The target was an ArsR-family DNA-binding transcriptional regulator from Rhizobium.

Target sequence: MEISDLNSSKNVDASIDNDFRARLKNSAKLLSNLANETRLRTIYLLASRGEMFVGELVSEIGISQSALSQHLAKLREAGIIATRRDAQKHFYSLQHDWMRDLLTALDAVYTRNLPQT

Starting binder sequence: SVKKEIKAAKKTIKKQVKEIKKDMKKDKDRKAADKFVKRLDEFVDKYPNSEDALIMLLLIIDVLEQVLENGITPYKEIFEMLEDALDEFEKDAQ

The predicted pose of the binder on its target:
Amino acid sequence: MEISDLNSSKNVDASIDNDFRARLKNSAKLLSNLANETRLRTIYLLASRGEMFVGELVSEIGISQSALSQHLAKLREAGIIATRRDAQKHFYSLQHDWMRDLLTALDAVYTRNLPQT
Amino acid sequence: SVKKEIKAAKKTIKKQVKEIKKDMKKDKDRKAADKFVKRLDEFVDKYPNSEDALIMLLLIIDVLEQVLENGITPYKEIFEMLEDALDEFEKDAQ
Repeated sequence: MEISDLNSSKNVDASIDNDFRARLKNSAKLLSNLANETRLRTIYLLASRGEMFVGELVSEIGISQSALSQHLAKLREAGIIATRRDAQKHFYSLQHDWMRDLLTALDAVYTRNLPQT
Repeated sequence: SVKKEIKAAKKTIKKQVKEIKKDMKKDKDRKAADKFVKRLDEFVDKYPNSEDALIMLLLIIDVLEQVLENGITPYKEIFEMLEDALDEFEKDAQ
């Protein structure tokens, strides 16, 4: 959703300020973070199943826990996922509901513009 | 194949940029669009078979579709943001 809101401004010259520049910088980081197969698959799992324990993510993604933890850290630092600790277990969930809308849009873009005429 | 899909996505993006340029009135916006296209070519040349790069291109297509659908926008700033996203991608890939 944040990406889809980039074009909401009607006042082109007056829209350049510090807050606007901060939103654009965040959008660039978001795009870079989403442009990774492992991280995108993680987001899809969290969107479809809700909150998940790290062990469940490791099982579904099929990479080492150390490698997955590095991806989860990137997603958390970017504000894409939230973490919750319950005793010794770490749980992960999507930070924002609009991420599901973004995933739907990405699937539509793929279908419309690739593998078909 | 990923390589074929990346080539197709690049073509789509270039078509979108061409359409967006029809609505541009300022030289700074046209220059930013041209600079982005050059940066896009360099990006695709560097990552011709990367699934991650394909995902980035699909995200760019989505952004540009919304620019086209919603009319006049801060064009220069949007293209600069897309270049920044490509730069951030390469930083993480290194």

All structures and binding effects described here were predicted by computation, and none was measured.

## Mutant 1: E65->P and D92->S

In the starting binder, the first parent, E65 formed a salt bridge with target R112 and a hydrogen bond with N113. Binder D92 bonded to target S32 and paired with K74. The modelled interaction became much weaker, leaving no reliable binding pose. Both edits removed a paired charge, and proline probably also disrupted the binder's third helix.

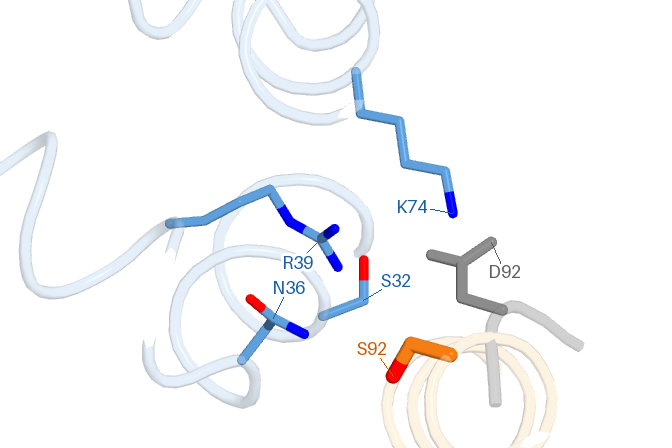
D92->S near target S32, N36, R39 and K74, with the old side chain gray, the new one orange and target residues blue. Throughout, dashed lines are the polar contacts of just the one model drawn; the text counts only contacts that most of the models share.

## Mutant 2: K28->E and L59->Q

Binder K28 had no consistent target contact, whereas L59 lay against target L31, L34, A35 and L106. The pair was predicted to be strongly deleterious, and the binder could not be placed with confidence. Burying a polar amide in this hydrophobic patch was the likelier cause, although the charge reversal may have contributed.

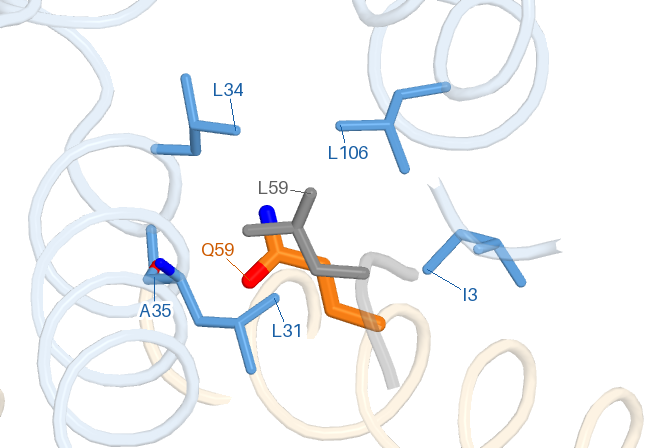
L59->Q with target I3, L31, L34, A35 and L106.

## Mutant 3: K26->R and F89->W

Binder K26 lay in a loop without steady contacts; F89 touched target A35 and made a backbone hydrogen bond to S32. The modelled interaction weakened. W89 added packing against S32 and a bond to the A35 backbone, but binder E5, V63 and D92 each lost a contact. The larger ring may have unsettled the fit elsewhere.

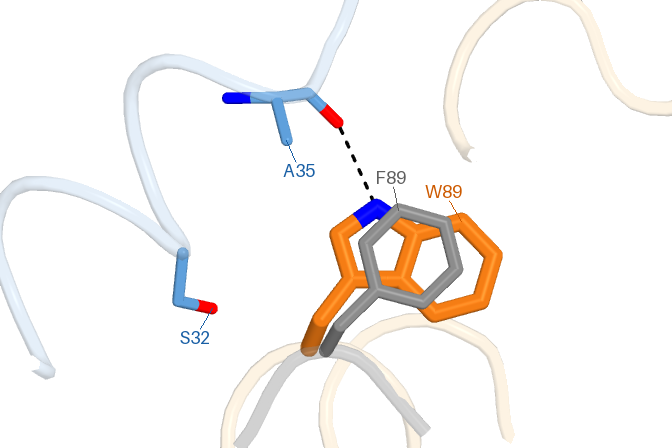
F89->W beside target S32 and A35.

## Mutant 4: K28->R and E88->W

Binder E88, in the fourth helix, made a backbone hydrogen bond to target S32, while K28 had no regular partner. Together the edits were predicted to be deleterious. R28 stayed unengaged, and W88 exchanged the bond for packing against target A28 and K29. Tryptophan may have been too bulky here, but its effect was not isolated.

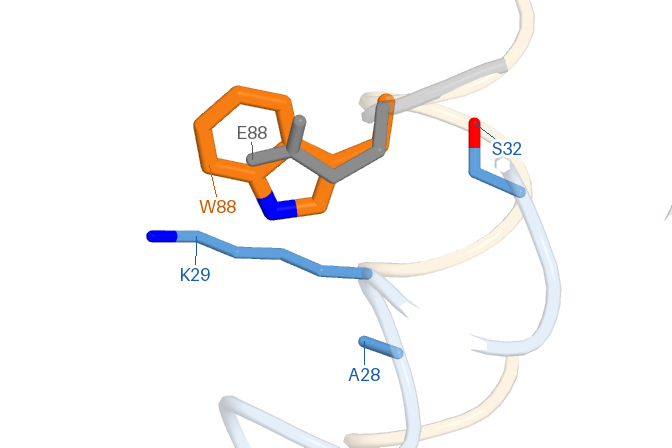
E88->W with target A28, K29 and S32.

## Mutant 5: V67->L and I78->K

Neither binder V67 nor I78 touched the target consistently. Even so, the modelled interaction weakened sharply, and no dependable pose emerged. These hydrophobic residues may support the binder's own helix packing, which a charged lysine in particular could disturb.

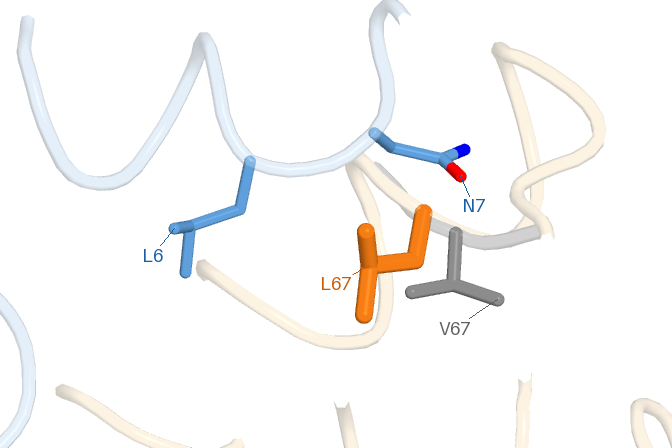
V67->L overlaid on the parent's pose, near target L6 and N7.

## Mutant 6: K26->F and L54->R

Binder L54 only grazed target L114, and K26 had no stable contact. The prediction was for weaker binding. F26 found no partner and R54 merely brushed target N113 and L114, while binder E5 lost its hold on target Y110 and D92 its bond to S32. Arginine may have crowded the neighbouring E5 site.

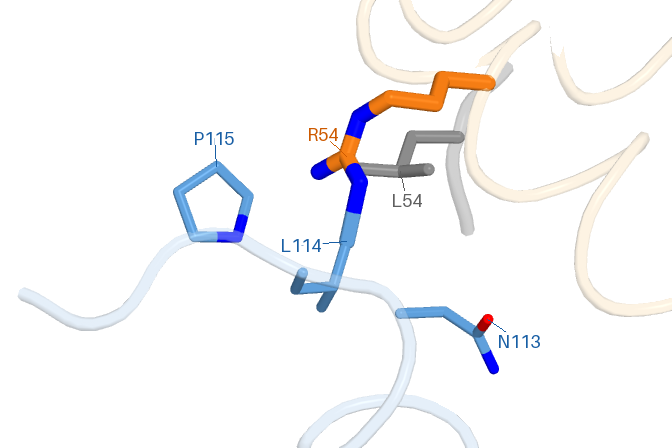
L54->R near target N113, L114 and P115.

## Mutant 7: E5->S and F89->Y

Binder E5, in the first helix, hydrogen-bonded to target Y110 and rested against Y110 and L114. Binder F89 engaged target S32 and A35. This combination was predicted to be deleterious. S5 kept only L114, Y89 kept only A35, and binder E77 lost target L24. Serine was probably too short to cover the site, though either edit could have been responsible.

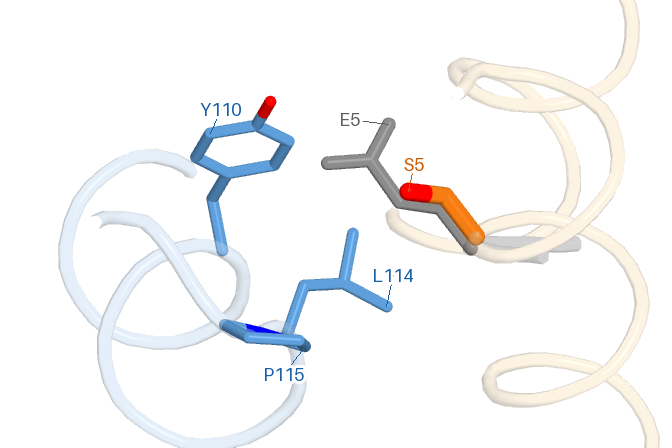
E5->S with target Y110, L114 and P115.

## Mutant 8: E5->Q

This edit alone replaced the binder glutamate that contacted target Y110 and L114. The modelled interaction grew stronger, and the mutant became the parent. Q5 preserved those contacts, packed against target P115 and hydrogen-bonded to its backbone. Glutamine has glutamate's reach but is neutral and can donate a hydrogen bond, which likely suited this largely nonpolar site.

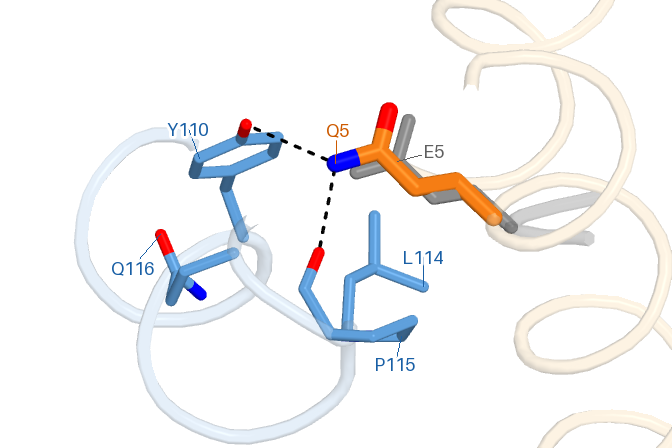
E5->Q with target Y110, L114, P115 and Q116.

## Mutant 9: L59->I

Binder L59 sat in the patch formed by target L31, L34, A35 and L106. Its isomer was predicted to be highly deleterious. I59 reached the same residues, but binder M56 and A85 lost target L31, and Q66 lost I3. Branching nearer the backbone probably disturbed the surrounding packing, suggesting that shape mattered as well as hydrophobicity.

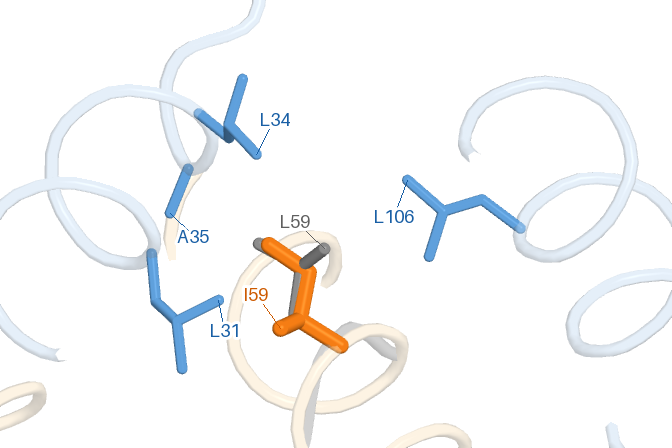
L59->I among target L31, L34, A35 and L106.

## Mutant 10: I55->Q

Binder I55 rested against target A35, E37 and L40. The edit was predicted to be neutral, and the parent was retained. Q55 kept A35 and L40 and bonded to the target A108 backbone in a shifted pose. The binder's third helix gained contacts with target L31, A105 and L106, while its first lost some with Y110 and P115, so gains and losses apparently cancelled.

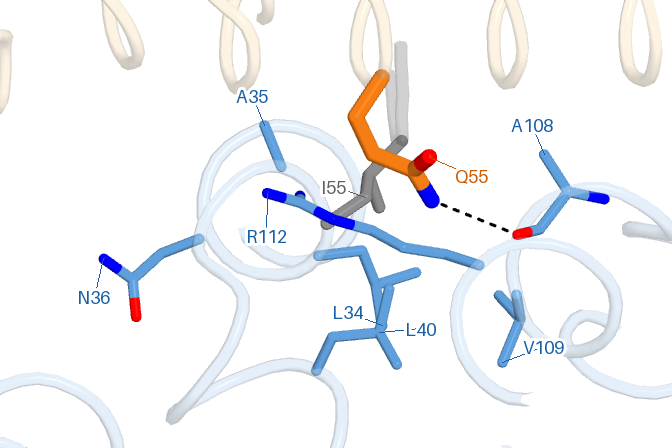
I55->Q with target L34, A35, N36, L40, A108, V109 and R112.

## Mutant 11: M56->L and T73->K

Binder M56 touched target L31, S32 and A35, and loop residue T73 skimmed N7 and K10. A much weaker modelled interaction resulted. L56 lost S32, K73 had no lasting contact, and binder L59 lost A35, despite new packing by L58 and E88. Leucine may have fitted less well than flexible methionine, or target K10 may have repelled the lysine.

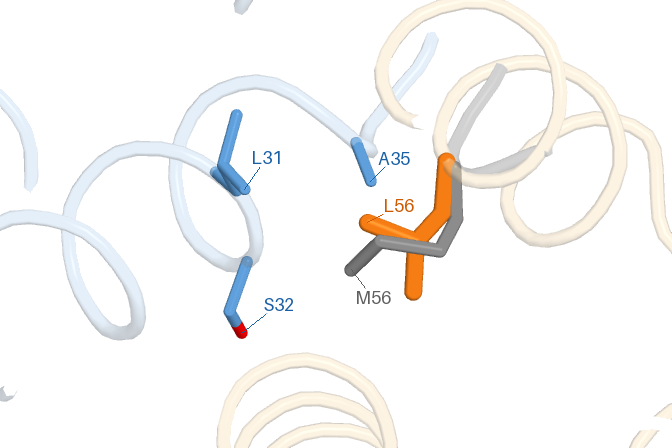
M56->L with target L31, S32 and A35.

## Mutant 12: T12->I and E88->L

Binder T12 made marginal contact with target N113, and E88 bonded through its backbone to S32. The pair was predicted to be beneficial and was carried forward. I12 packed against N113 and L88 against target A28 and K29, although binder F89 lost its bond to S32. Added nonpolar packing was a plausible reason. W88 had reached the same residues in a poorer mutant, so those contacts alone guaranteed nothing.

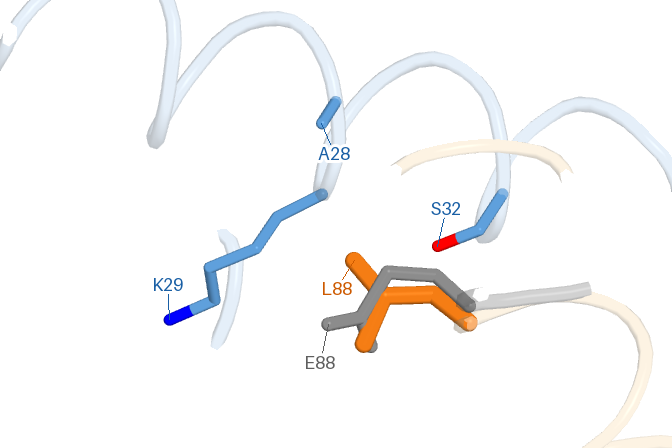
E88->L with target A28, K29 and S32.

## Mutant 13: D52->Y and P74->V

Binder D52 touched target A35 and N36 and hydrogen-bonded to N36 and the E37 backbone; P74 lay against target F20. Predicted binding fell steeply. V74 kept F20, but Y52 packed against A35, N36 and E37 without either bond, and binder I55 and L59 each lost a contact. A large ring probably suited this polar site poorly, though losing proline could also have loosened the binder's loop.

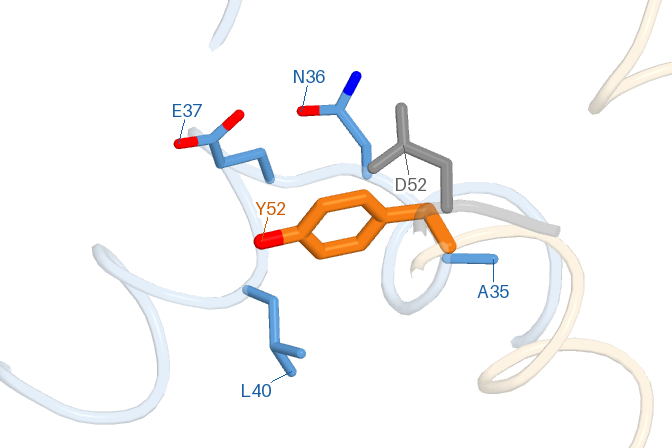
D52->Y with target A35, N36, E37 and L40.

## Mutant 14: Q66->I

Binder Q66 had no persistent target contact in this parent. With isoleucine, the modelled interaction was weaker. I66 only brushed target A105 and L106. Binder D62 gained contacts with L106 and the Y110 backbone, but Q5 lost Y110 and L114, suggesting an unfavorable trade between the two sites.

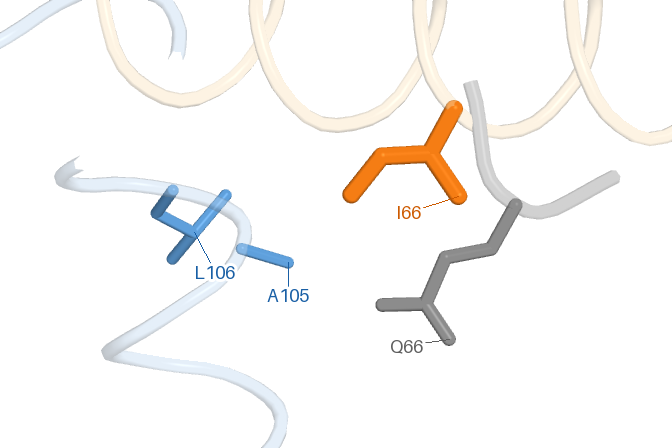
Q66->I near target A105 and L106.

## Mutant 15: E51->S and D62->L

Binder E51 lay close to the like-charged target E37, and D62 lightly touched target L102, A105 and V109. The modelled interaction strengthened, making this mutant the new parent. S51 just grazed E37, and L62 packed against A105 and V109. Relieving repulsion and replacing a charge beside nonpolar residues could both have helped, but their effects were not separated.

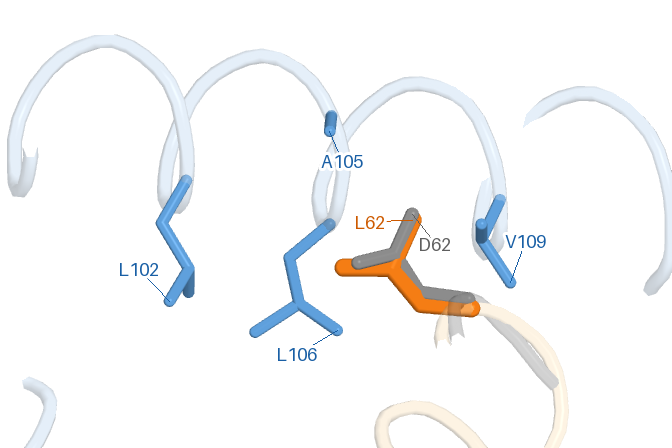
D62->L with target L102, A105, L106 and V109.

## Mutant 16: Q5->I and E77->N

Binder Q5 engaged target Y110, L114 and P115, and E77 leaned on target L24. The edits were predicted to be severely deleterious, with no trustworthy pose. Isoleucine's branched shape may have fitted badly, or asparagine, which favors helices less than glutamate does, may have destabilized the binder's fourth helix.

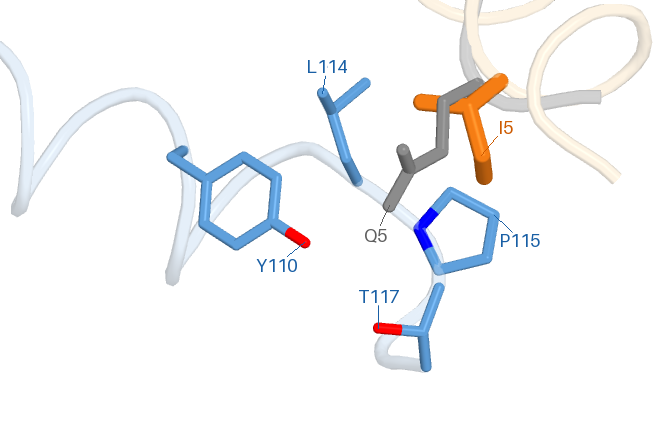
Q5->I overlaid on the parent's pose, with target Y110, L114, P115 and T117.

## Mutant 17: Q5->L and D52->N

Binder Q5 hydrogen-bonded to target Y110 and the P115 backbone. Binder D52 bonded to target N36 and the E37 backbone, close to E37's negative charge. The modelled interaction was essentially unchanged, and the parent stood. L5 packed against L114 and P115 without hydrogen bonds, while N52 touched A35 and N36 and kept only the backbone bond. Reduced repulsion may have offset the lost bonds.

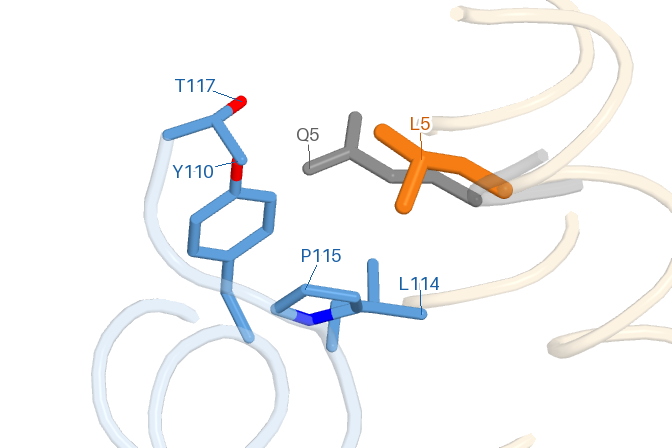
Q5->L with target Y110, L114, P115 and T117.

## The final design and what the target favors

Mutant 15 was the best design, carrying E5->Q, T12->I, E51->S, D62->L and E88->L. Its interface was modelled with confidence, and its predicted interaction was far stronger than the starting binder's.

Final binder sequence: SVKKQIKAAKKIIKKQVKEIKKDMKKDKDRKAADKFVKRLDEFVDKYPNSSDALIMLLLIILVLEQVLENGITPYKEIFEMLEDALDLFEKDAQ

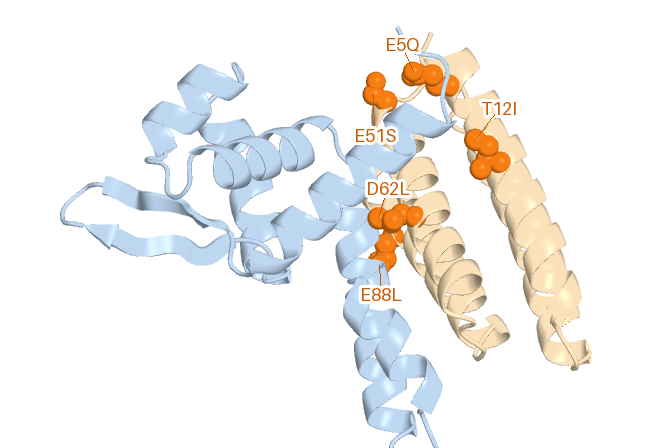
The final complex, with the target pale blue, the binder pale orange and side chains changed from the start as orange spheres.

The predictions favored a closely fitted hydrophobic center. Binder L59 met target L31, L34, A35 and L106, and even isoleucine was a poor substitute. Binder M56, M81 and A85 also covered L31, while L58, I61 and L62 covered target V109. Position 55 tolerated isoleucine or glutamine. At the edges, medium-sized nonpolar residues at binder 12 and 88 were favored as a pair.

Around this center, the predictions favored a long, neutral side chain at binder 5 reaching target L114 and P115, with glutamine best supported. They also favored a small hydrogen-bonding residue at 52 and, alongside L62, an uncharged residue at 51 facing target E37. Binder E65 and D92 ended in salt bridges with target R112 and R39.

Changes to avoid, mostly inferred from paired edits, included polar residues at binder 59, larger aromatics at 52, 88 or 89, isoleucine at 66, proline within the third helix, and charge at probable fold-supporting positions such as 78.